Q: The target is a T6SS phospholipase effector Tle1-like catalytic domain-containing protein from Rhodobacterales.

Target sequence: MTRDNDTEGLWGKLVARLKSTLRFPRRTELPPPPLREPKSHIVIIDGTQSRLHEGEETNAGLLYKLLQETHDPRRSTLWYHPGIQGHGFRNWVTIASGWGINQLIFDGYAQLAAQYQPGDRIYLFGYSRGAYAVRSIAGMIGRVGLVRQTNVTKANLRFAFRLYESQSTAQARAAFKSIHCHGDTPIEMIGVWDTVKALGIQYPLLTYLAPMATEFHNTSIGGSVKAGYHALALDEDRRAYAPVMWDTEDGWSGHLEQVWFRGAHGDVGGHVFRYPSARPLANIPLVWMCDKAEDHGLTLPEGWKSRFPTDRNAPAMGAKAGIGKFFLLRAPRVLGQKPGEAMHISTGSSRPLSTYSEAATASGV

Starting binder: MSSVSSSLLDSIASDLREYVRSNDESALRRAFERSIDFSDDDMDDLLEYVVDNFGDSSDFREMMRALINVYNLMELYRELR

Co-folded model of the target and the binder:
Amino acid sequence: MTRDNDTEGLWGKLVARLKSTLRFPRRTELPPPPLREPKSHIVIIDGTQSRLHEGEETNAGLLYKLLQETHDPRRSTLWYHPGIQGHGFRNWVTIASGWGINQLIFDGYAQLAAQYQPGDRIYLFGYSRGAYAVRSIAGMIGRVGLVRQTNVTKANLRFAFRLYESQSTAQARAAFKSIHCHGDTPIEMIGVWDTVKALGIQYPLLTYLAPMATEFHNTSIGGSVKAGYHALALDEDRRAYAPVMWDTEDGWSGHLEQVWFRGAHGDVGGHVFRYPSARPLANIPLVWMCDKAEDHGLTLPEGWKSRFPTDRNAPAMGAKAGIGKFFLLRAPRVLGQKPGEAMHISTGSSRPLSTYSEAATASGV
Amino acid sequence: MSSVSSSLLDSIASDLREYVRSNDESALRRAFERSIDFSDDDMDDLLEYVVDNFGDSSDFREMMRALINVYNLMELYRELR
Repeated sequence: MTRDNDTEGLWGKLVARLKSTLRFPRRTELPPPPLREPKSHIVIIDGTQSRLHEGEETNAGLLYKLLQETHDPRRSTLWYHPGIQGHGFRNWVTIASGWGINQLIFDGYAQLAAQYQPGDRIYLFGYSRGAYAVRSIAGMIGRVGLVRQTNVTKANLRFAFRLYESQSTAQARAAFKSIHCHGDTPIEMIGVWDTVKALGIQYPLLTYLAPMATEFHNTSIGGSVKAGYHALALDEDRRAYAPVMWDTEDGWSGHLEQVWFRGAHGDVGGHVFRYPSARPLANIPLVWMCDKAEDHGLTLPEGWKSRFPTDRNAPAMGAKAGIGKFFLLRAPRVLGQKPGEAMHISTGSSRPLSTYSEAATASGV
Repeated sequence: MSSVSSSLLDSIASDLREYVRSNDESALRRAFERSIDFSDDDMDDLLEYVVDNFGDSSDFREMMRALINVYNLMELYRELR
């Protein structure tokens, strides 16, 4: 009713809600061991318009279904997002512009913040733009921290995201981390199939309608990430599908593999439901990633590998299937420029990757 | 940038520092009231101002905590309306 003086009671209410909403960690003596055993938190973000219908799954979707079969909510949390979805022309423009990717990053981070306790393990998987999103979640955890469960509020999560997407200084991020975040938040592994920045890859003319507002710090792997695995499409030549490969942060001691597989973007990501003859090719990077997941302690169903027969000679869907023919700007992907690169044996290449890189750079000629 | 003036940003930062040094809740209230209509871009400008001008101060960590509290108050206020 009145202007400023009527806010005295409002101020009291706001302060009381602030104190009750924020559960500051007590300065406590170490409590007894946690009442629960450590959990594994698995976040999977699939490519745009992905589906989980039988026969239509991507490799990320198949990994999710395998993990569902062994899922025990006392030992893990399993979160799957089917990627950016849309209908109608206006929704397709929004999807093509990449506006939804900020929401994916925020939601995945918020899911982890709400569930994570010290000693838990974090596993991130993604395909295509979903790969970009999970790498950004890892970047946010690495650069800002992960908000403690007791400090999870909409405002704190938004503030963390703002610190990540802005040109914030290390001082500001360190202060926020010390106040609201866990001290150390290791990521057990990041497993991605063929990372790309923008959905506009399928609609080249639409990429200019709404540029992304923020560039994220997700092109380097580092910090407390223990391992990164990137399955890359050797035969993808559409310039709009240029891969976002990893560099490593200075001084990082983790493990990195960036491995080239035969096929185009959809072959490596397993988005081949319209071309089922390509499934045995797509199974190669699927099986490779599932092996890495098991190596890092995830439990897959007994005998799972026999469900995914591989055939290095299977036909690829390729970069020119369907609407792919209309992408005019093409260039072969450049190999041997990034750390941890290797050629998967199934490609049939007899030349070592280092020989390619050495010939291209050392000859300089 | 059609954002807030640097003199307003300085006034808010001074309120935060006063709050940190005196524990005077009225200083926190003034910082909140002066920033209540800030856009996200305005809040980014305030954050940058505090870092640029107080980042080397012994008060900096507690000033950041006070700033985060103001941001939380703004979000709570918006939810009540």

A: Every structure here, and every gain, loss or tie in binding, is computed rather than measured.

Q: The first mutant combines Gly55Val, Ile68Val and Glu79Leu. Gly55's backbone hydrogen-bonds to target Gln171, Ile68 rests against target Phe159, Phe176 and His180, and Glu79 forms a salt bridge with target Arg17. Is it a stronger binder than the starting design?

A: No, it is predicted to be far weaker, with no reliable bound structure. Losing the salt bridge, a flexible loop glycine or some packing could each contribute. The starting sequence remains the working design.

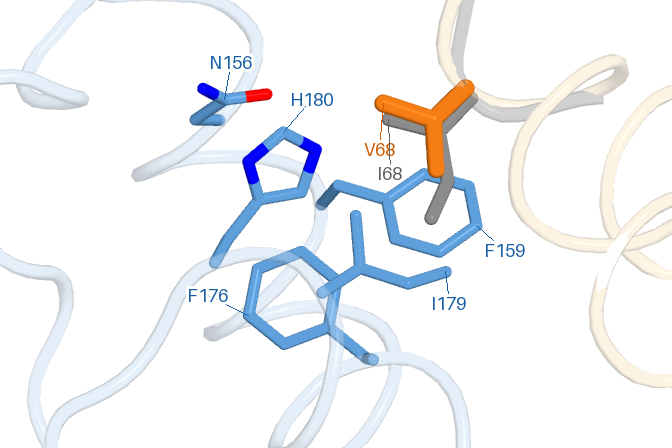
Ile68Val overlaid on the earlier pose near target Phe159, Phe176 and His180, with the old side chain gray, the new one orange and target residues blue. These views use one predicted model apiece and draw its polar contacts as dashes; the description keeps to bonds found in a majority of the models.

Q: Next come Glu33Gly, Tyr71Phe and Leu80Ile. Glu33 grazes target Thr7, Tyr71 lies against target Ala155, Phe159 and Arg162 and hydrogen-bonds to that arginine, and Leu80 touches target Leu14. In which direction do they push binding?

A: Downward, in the prediction, and the complex becomes uncertain. Glycine and beta-branched isoleucine may weaken their helices, but no single mutation can be blamed. None is kept.

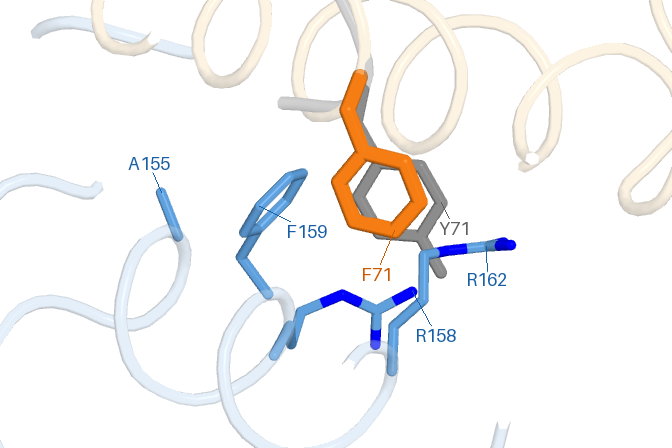
Tyr71Phe with target Ala155, Arg158, Phe159 and Arg162.

Q: Suppose Tyr71Phe comes with Ser11Arg and Leu76Trp instead. The binder's Ser11 has no steady target contact, while Leu76 meets target Arg17 and Leu18. Would binding be poorer?

A: No, it is predicted to be far better, and this becomes the working design. Arg11 still makes no steady contact. Phe71 loses the hydrogen bond but stays against target Phe159 and Arg162, while Trp76 keeps leucine's partners and also reaches target Thr21. Elsewhere, binder Glu25 and Asp40 gain salt bridges to target Lys19 and Arg158, respectively. The larger ring at 76 plausibly covers more of the target helix, though the mutations share the credit.

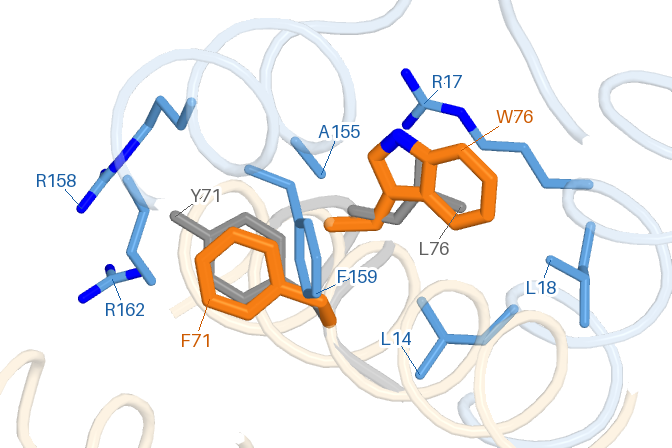
Leu76Trp and Tyr71Phe with target Arg17, Leu18, Phe159 and Arg162.

Q: Val51, in the binder's third helix, leans on target Thr169. Is Val51Ala bad news for binding?

A: No, good news: predicted binding rises, and Ala51 is carried forward. It only brushes target Thr169 and Ala172, while binder Leu47 gains contact with target Leu163. The smaller, helix-friendly side chain may let this helix settle closer.

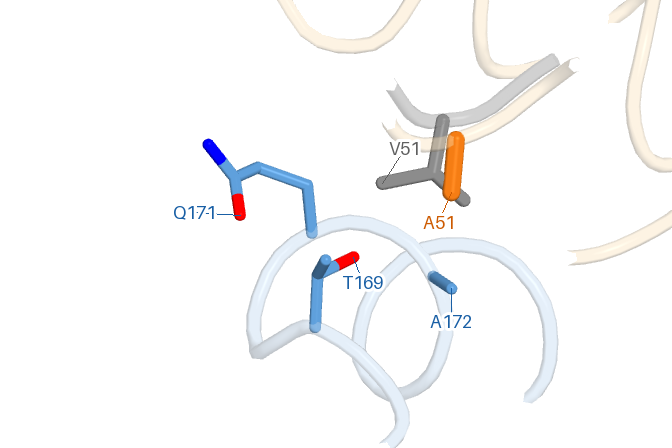
Val51Ala with target Thr169, Gln171 and Ala172.

Q: Asn72 hydrogen-bonds to target Thr153 and Asn156 and touches target Leu22 and Ala155. Is the Asn72Tyr mutant a stronger binder than the working design?

A: No, computed binding is far weaker, with no dependable pose, so Asn72 stays. A bulky ring probably cannot fit where the compact amide makes its hydrogen bonds.

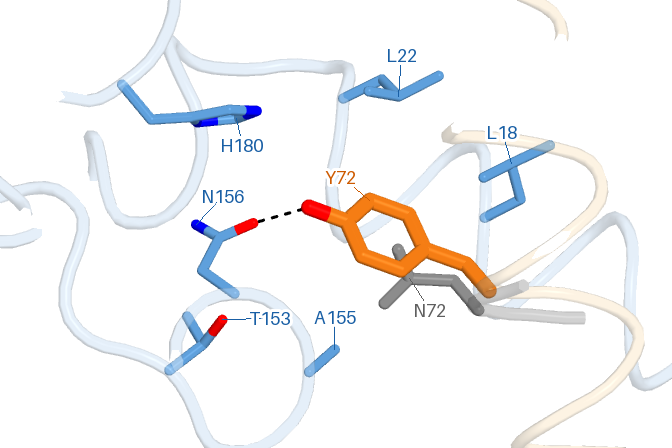
Asn72Tyr with target Leu22, Thr153, Ala155 and Asn156.

Q: Met64, in the binder's fourth helix, sits against target Phe159, Ala172 and Ala175. Which way does Met64Leu push binding?

A: Sharply downward in the model, which finds no convincing complex. Both residues are hydrophobic, so shape is the likely issue: slender, flexible methionine may fit where branched leucine cannot. Met64 stays.

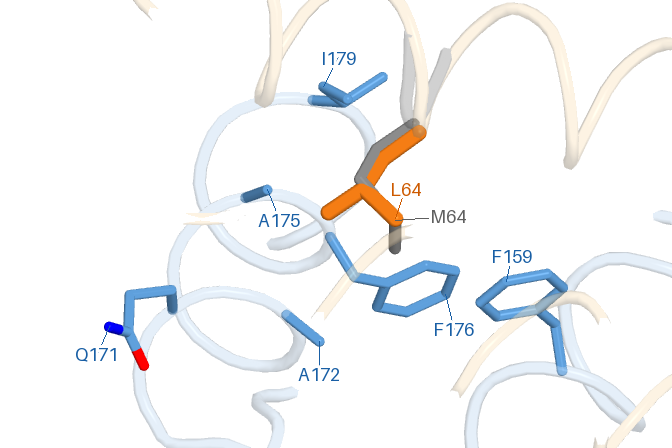
Met64Leu overlaid on the earlier pose near target Phe159, Ala172 and Ala175.

Q: Asp44 lies against target Arg162 and forms a salt bridge with it. With Asp44Asn, would the binder be poorer?

A: Yes, it is predicted to be much poorer, with no trustworthy pose. Asparagine is nearly the same size but neutral, which suggests that the negative charge matters. Asp44 is retained.

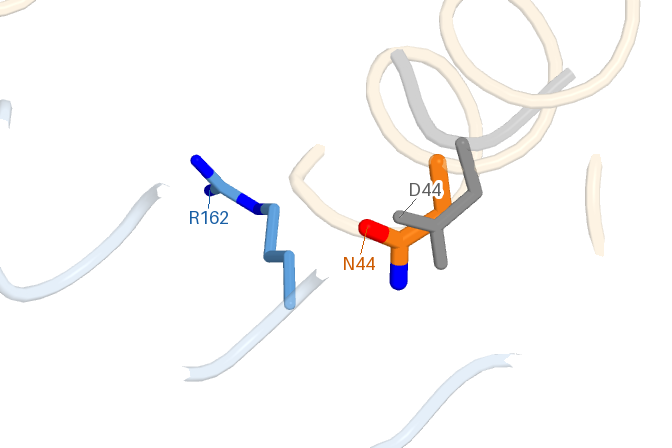
Asp44Asn with target Arg162.

Q: Back to Ile68, nestled against target Phe159, Phe176 and His180. Does Ile68Thr spell trouble?

A: No, modelled binding improves, and Thr68 joins the working design. It keeps those neighbors and adds a hydrogen bond to target His180, while binder Arg65 picks up target Phe24. Threonine's methyl group suits the rings and its hydroxyl suits the histidine, which may explain the gain. Valine lacks that hydroxyl, but its earlier result is entangled with other mutations.

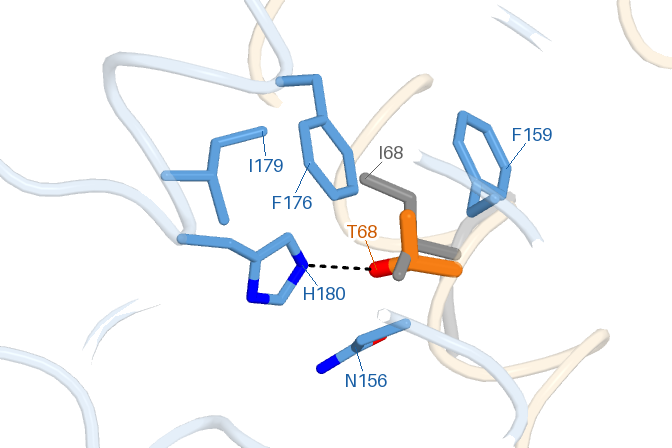
Ile68Thr with target Phe159, Phe176 and His180.

Q: Leu73 contacts target Trp11, Leu14 and Leu18. Does Leu73Arg make a stronger binder?

A: No, a far weaker one by prediction, without a credible bound arrangement. Burying a charge in that hydrophobic patch is probably costly. Leu73 remains.

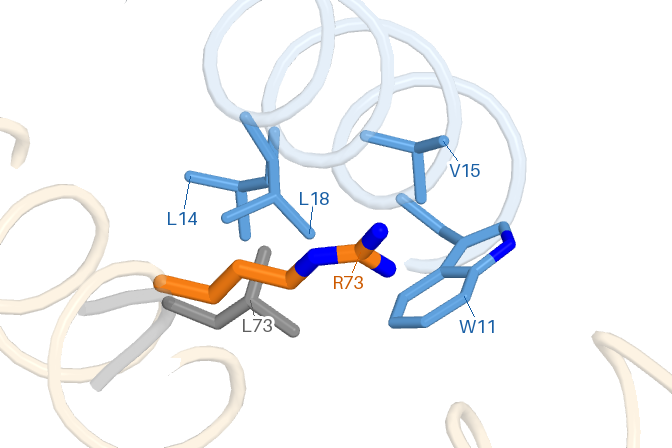
Leu73Arg overlaid on the earlier pose near target Trp11, Leu14, Val15 and Leu18.

Q: Take Arg61Glu, Asn72Arg and Trp76Phe together. Arg61 hydrogen-bonds to target Ser178 and touches target Ile179, Asn72 bonds to target Thr153 and Asn156, and Trp76 covers target Arg17, Leu18 and Thr21. Where does binding go?

A: Steeply down, as computed, and the pose is unreliable. The mutant reverses a charge, enlarges the compact amide and shrinks a ring, so the cause cannot be isolated. All are dropped.

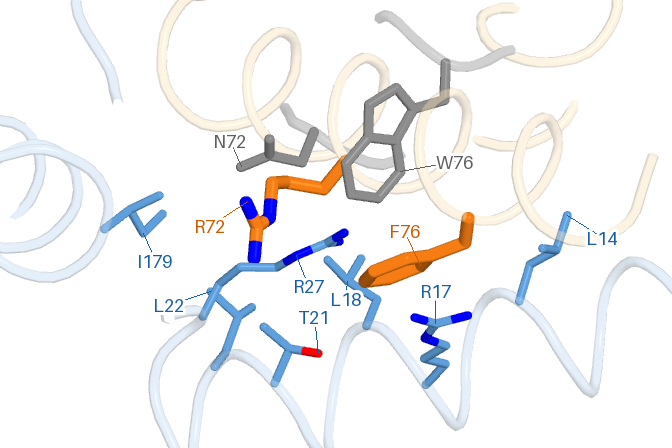
Asn72Arg and Trp76Phe with target Arg17, Leu18, Thr21 and Leu22.

Q: Met43 rests on target Arg162. Suppose it becomes Met43Arg. Would binding be poorer?

A: No, it is expected to be about as good as before. Arg43 puts a like charge near target Arg162, and binder Phe71 loses contact with that residue. Nearby binder Asp40 and Asp44 may offset the repulsion. With no clear gain, Met43 stays.

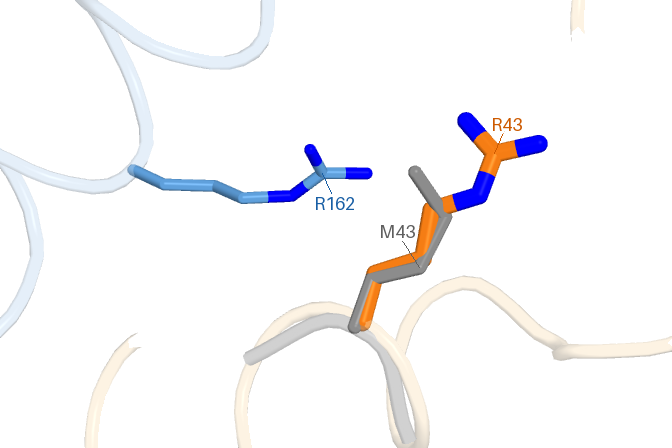
Met43Arg with target Arg162.

Q: Leu67 touches target Phe159. Is Leu67Ile bad news?

A: Yes, predicted binding suffers, so Leu67 is kept. Ile67 still touches target Phe159, so that contact alone does not explain it. Binder Leu47 loses target Leu163, and binder Glu25 loses its hydrogen bond to target Trp11, suggesting that beta-branching may shift the helices.

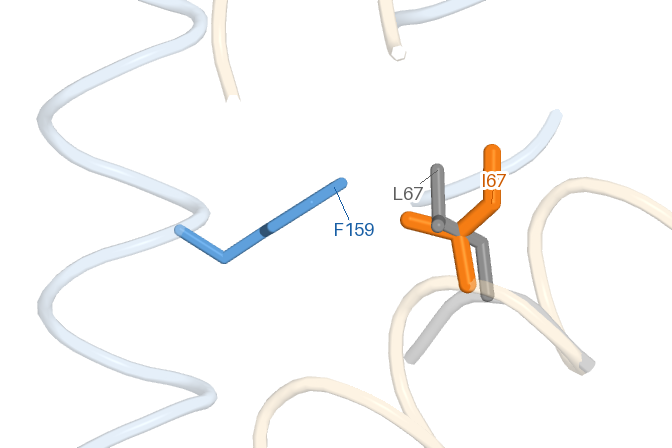
Leu67Ile with target Phe159.

Q: Now consider Arg61Gln, Asn72Asp and Glu75Gln. Arg61 hydrogen-bonds to target Ser178, Asn72 to target Thr153 and Asn156, and Glu75 touches target Ala155 and forms a salt bridge with target Arg158. Is this mutant stronger than the working design?

A: No, it is modelled as far weaker, with no well-defined complex, and is set aside. Aspartate cannot donate hydrogen bonds as asparagine does, and both glutamines remove charges. Any of these could be responsible.

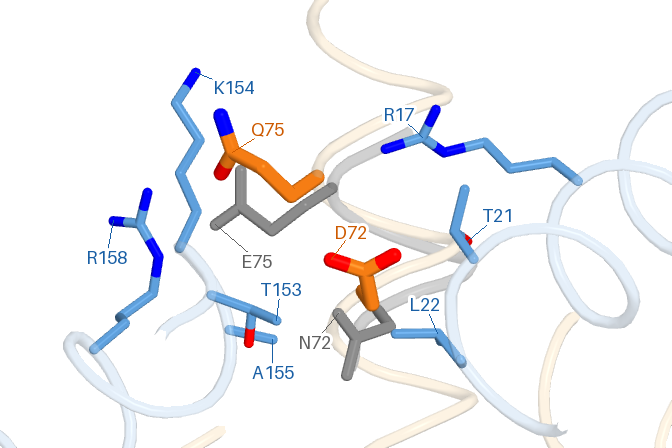
Asn72Asp and Glu75Gln with target Thr153, Lys154, Ala155 and Arg158.

Q: Which design is best overall?

A: The one carrying Ser11Arg, Val51Ala, Ile68Thr, Tyr71Phe and Leu76Trp, predicted to bind far better than the start, with a confidently modelled interface.

Final binder: MSSVSSSLLDRIASDLREYVRSNDESALRRAFERSIDFSDDDMDDLLEYVADNFGDSSDFREMMRALTNVFNLMEWYRELR

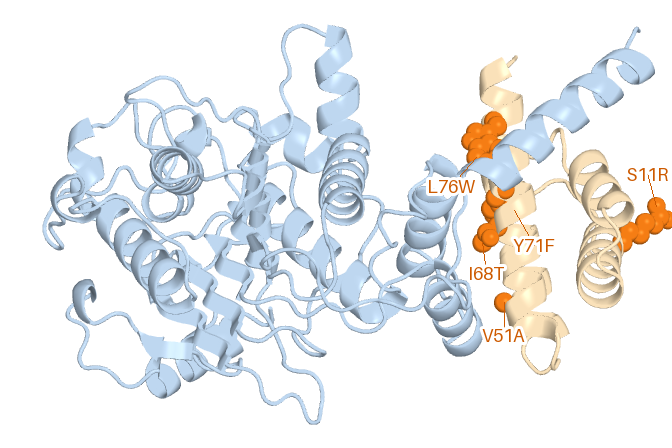
The final complex, with the target pale blue, the binder pale orange and side chains that differ from the start as orange spheres.

Q: What does this target want from a binder?

A: The predictions favor an interface carried largely by the binder's fourth helix. Leu73 covers the hydrophobic patch of target Trp11, Leu14 and Leu18, while Met64 and Leu67 fit against target Phe159. Trp76 and Phe71 extend that packing, although their benefit appears only in combination.

The modelled polar needs are specific: a negative charge at binder position 44 for target Arg162, a compact amide at 72 for target Thr153 and Asn156, and threonine at 68 for target His180. Position 51 does better small, and 43 tolerates arginine.

The predictions argue against a positive charge at 73, bulk at 72, neutralizing 44, and even seemingly mild changes of shape such as Met64Leu and Leu67Ile.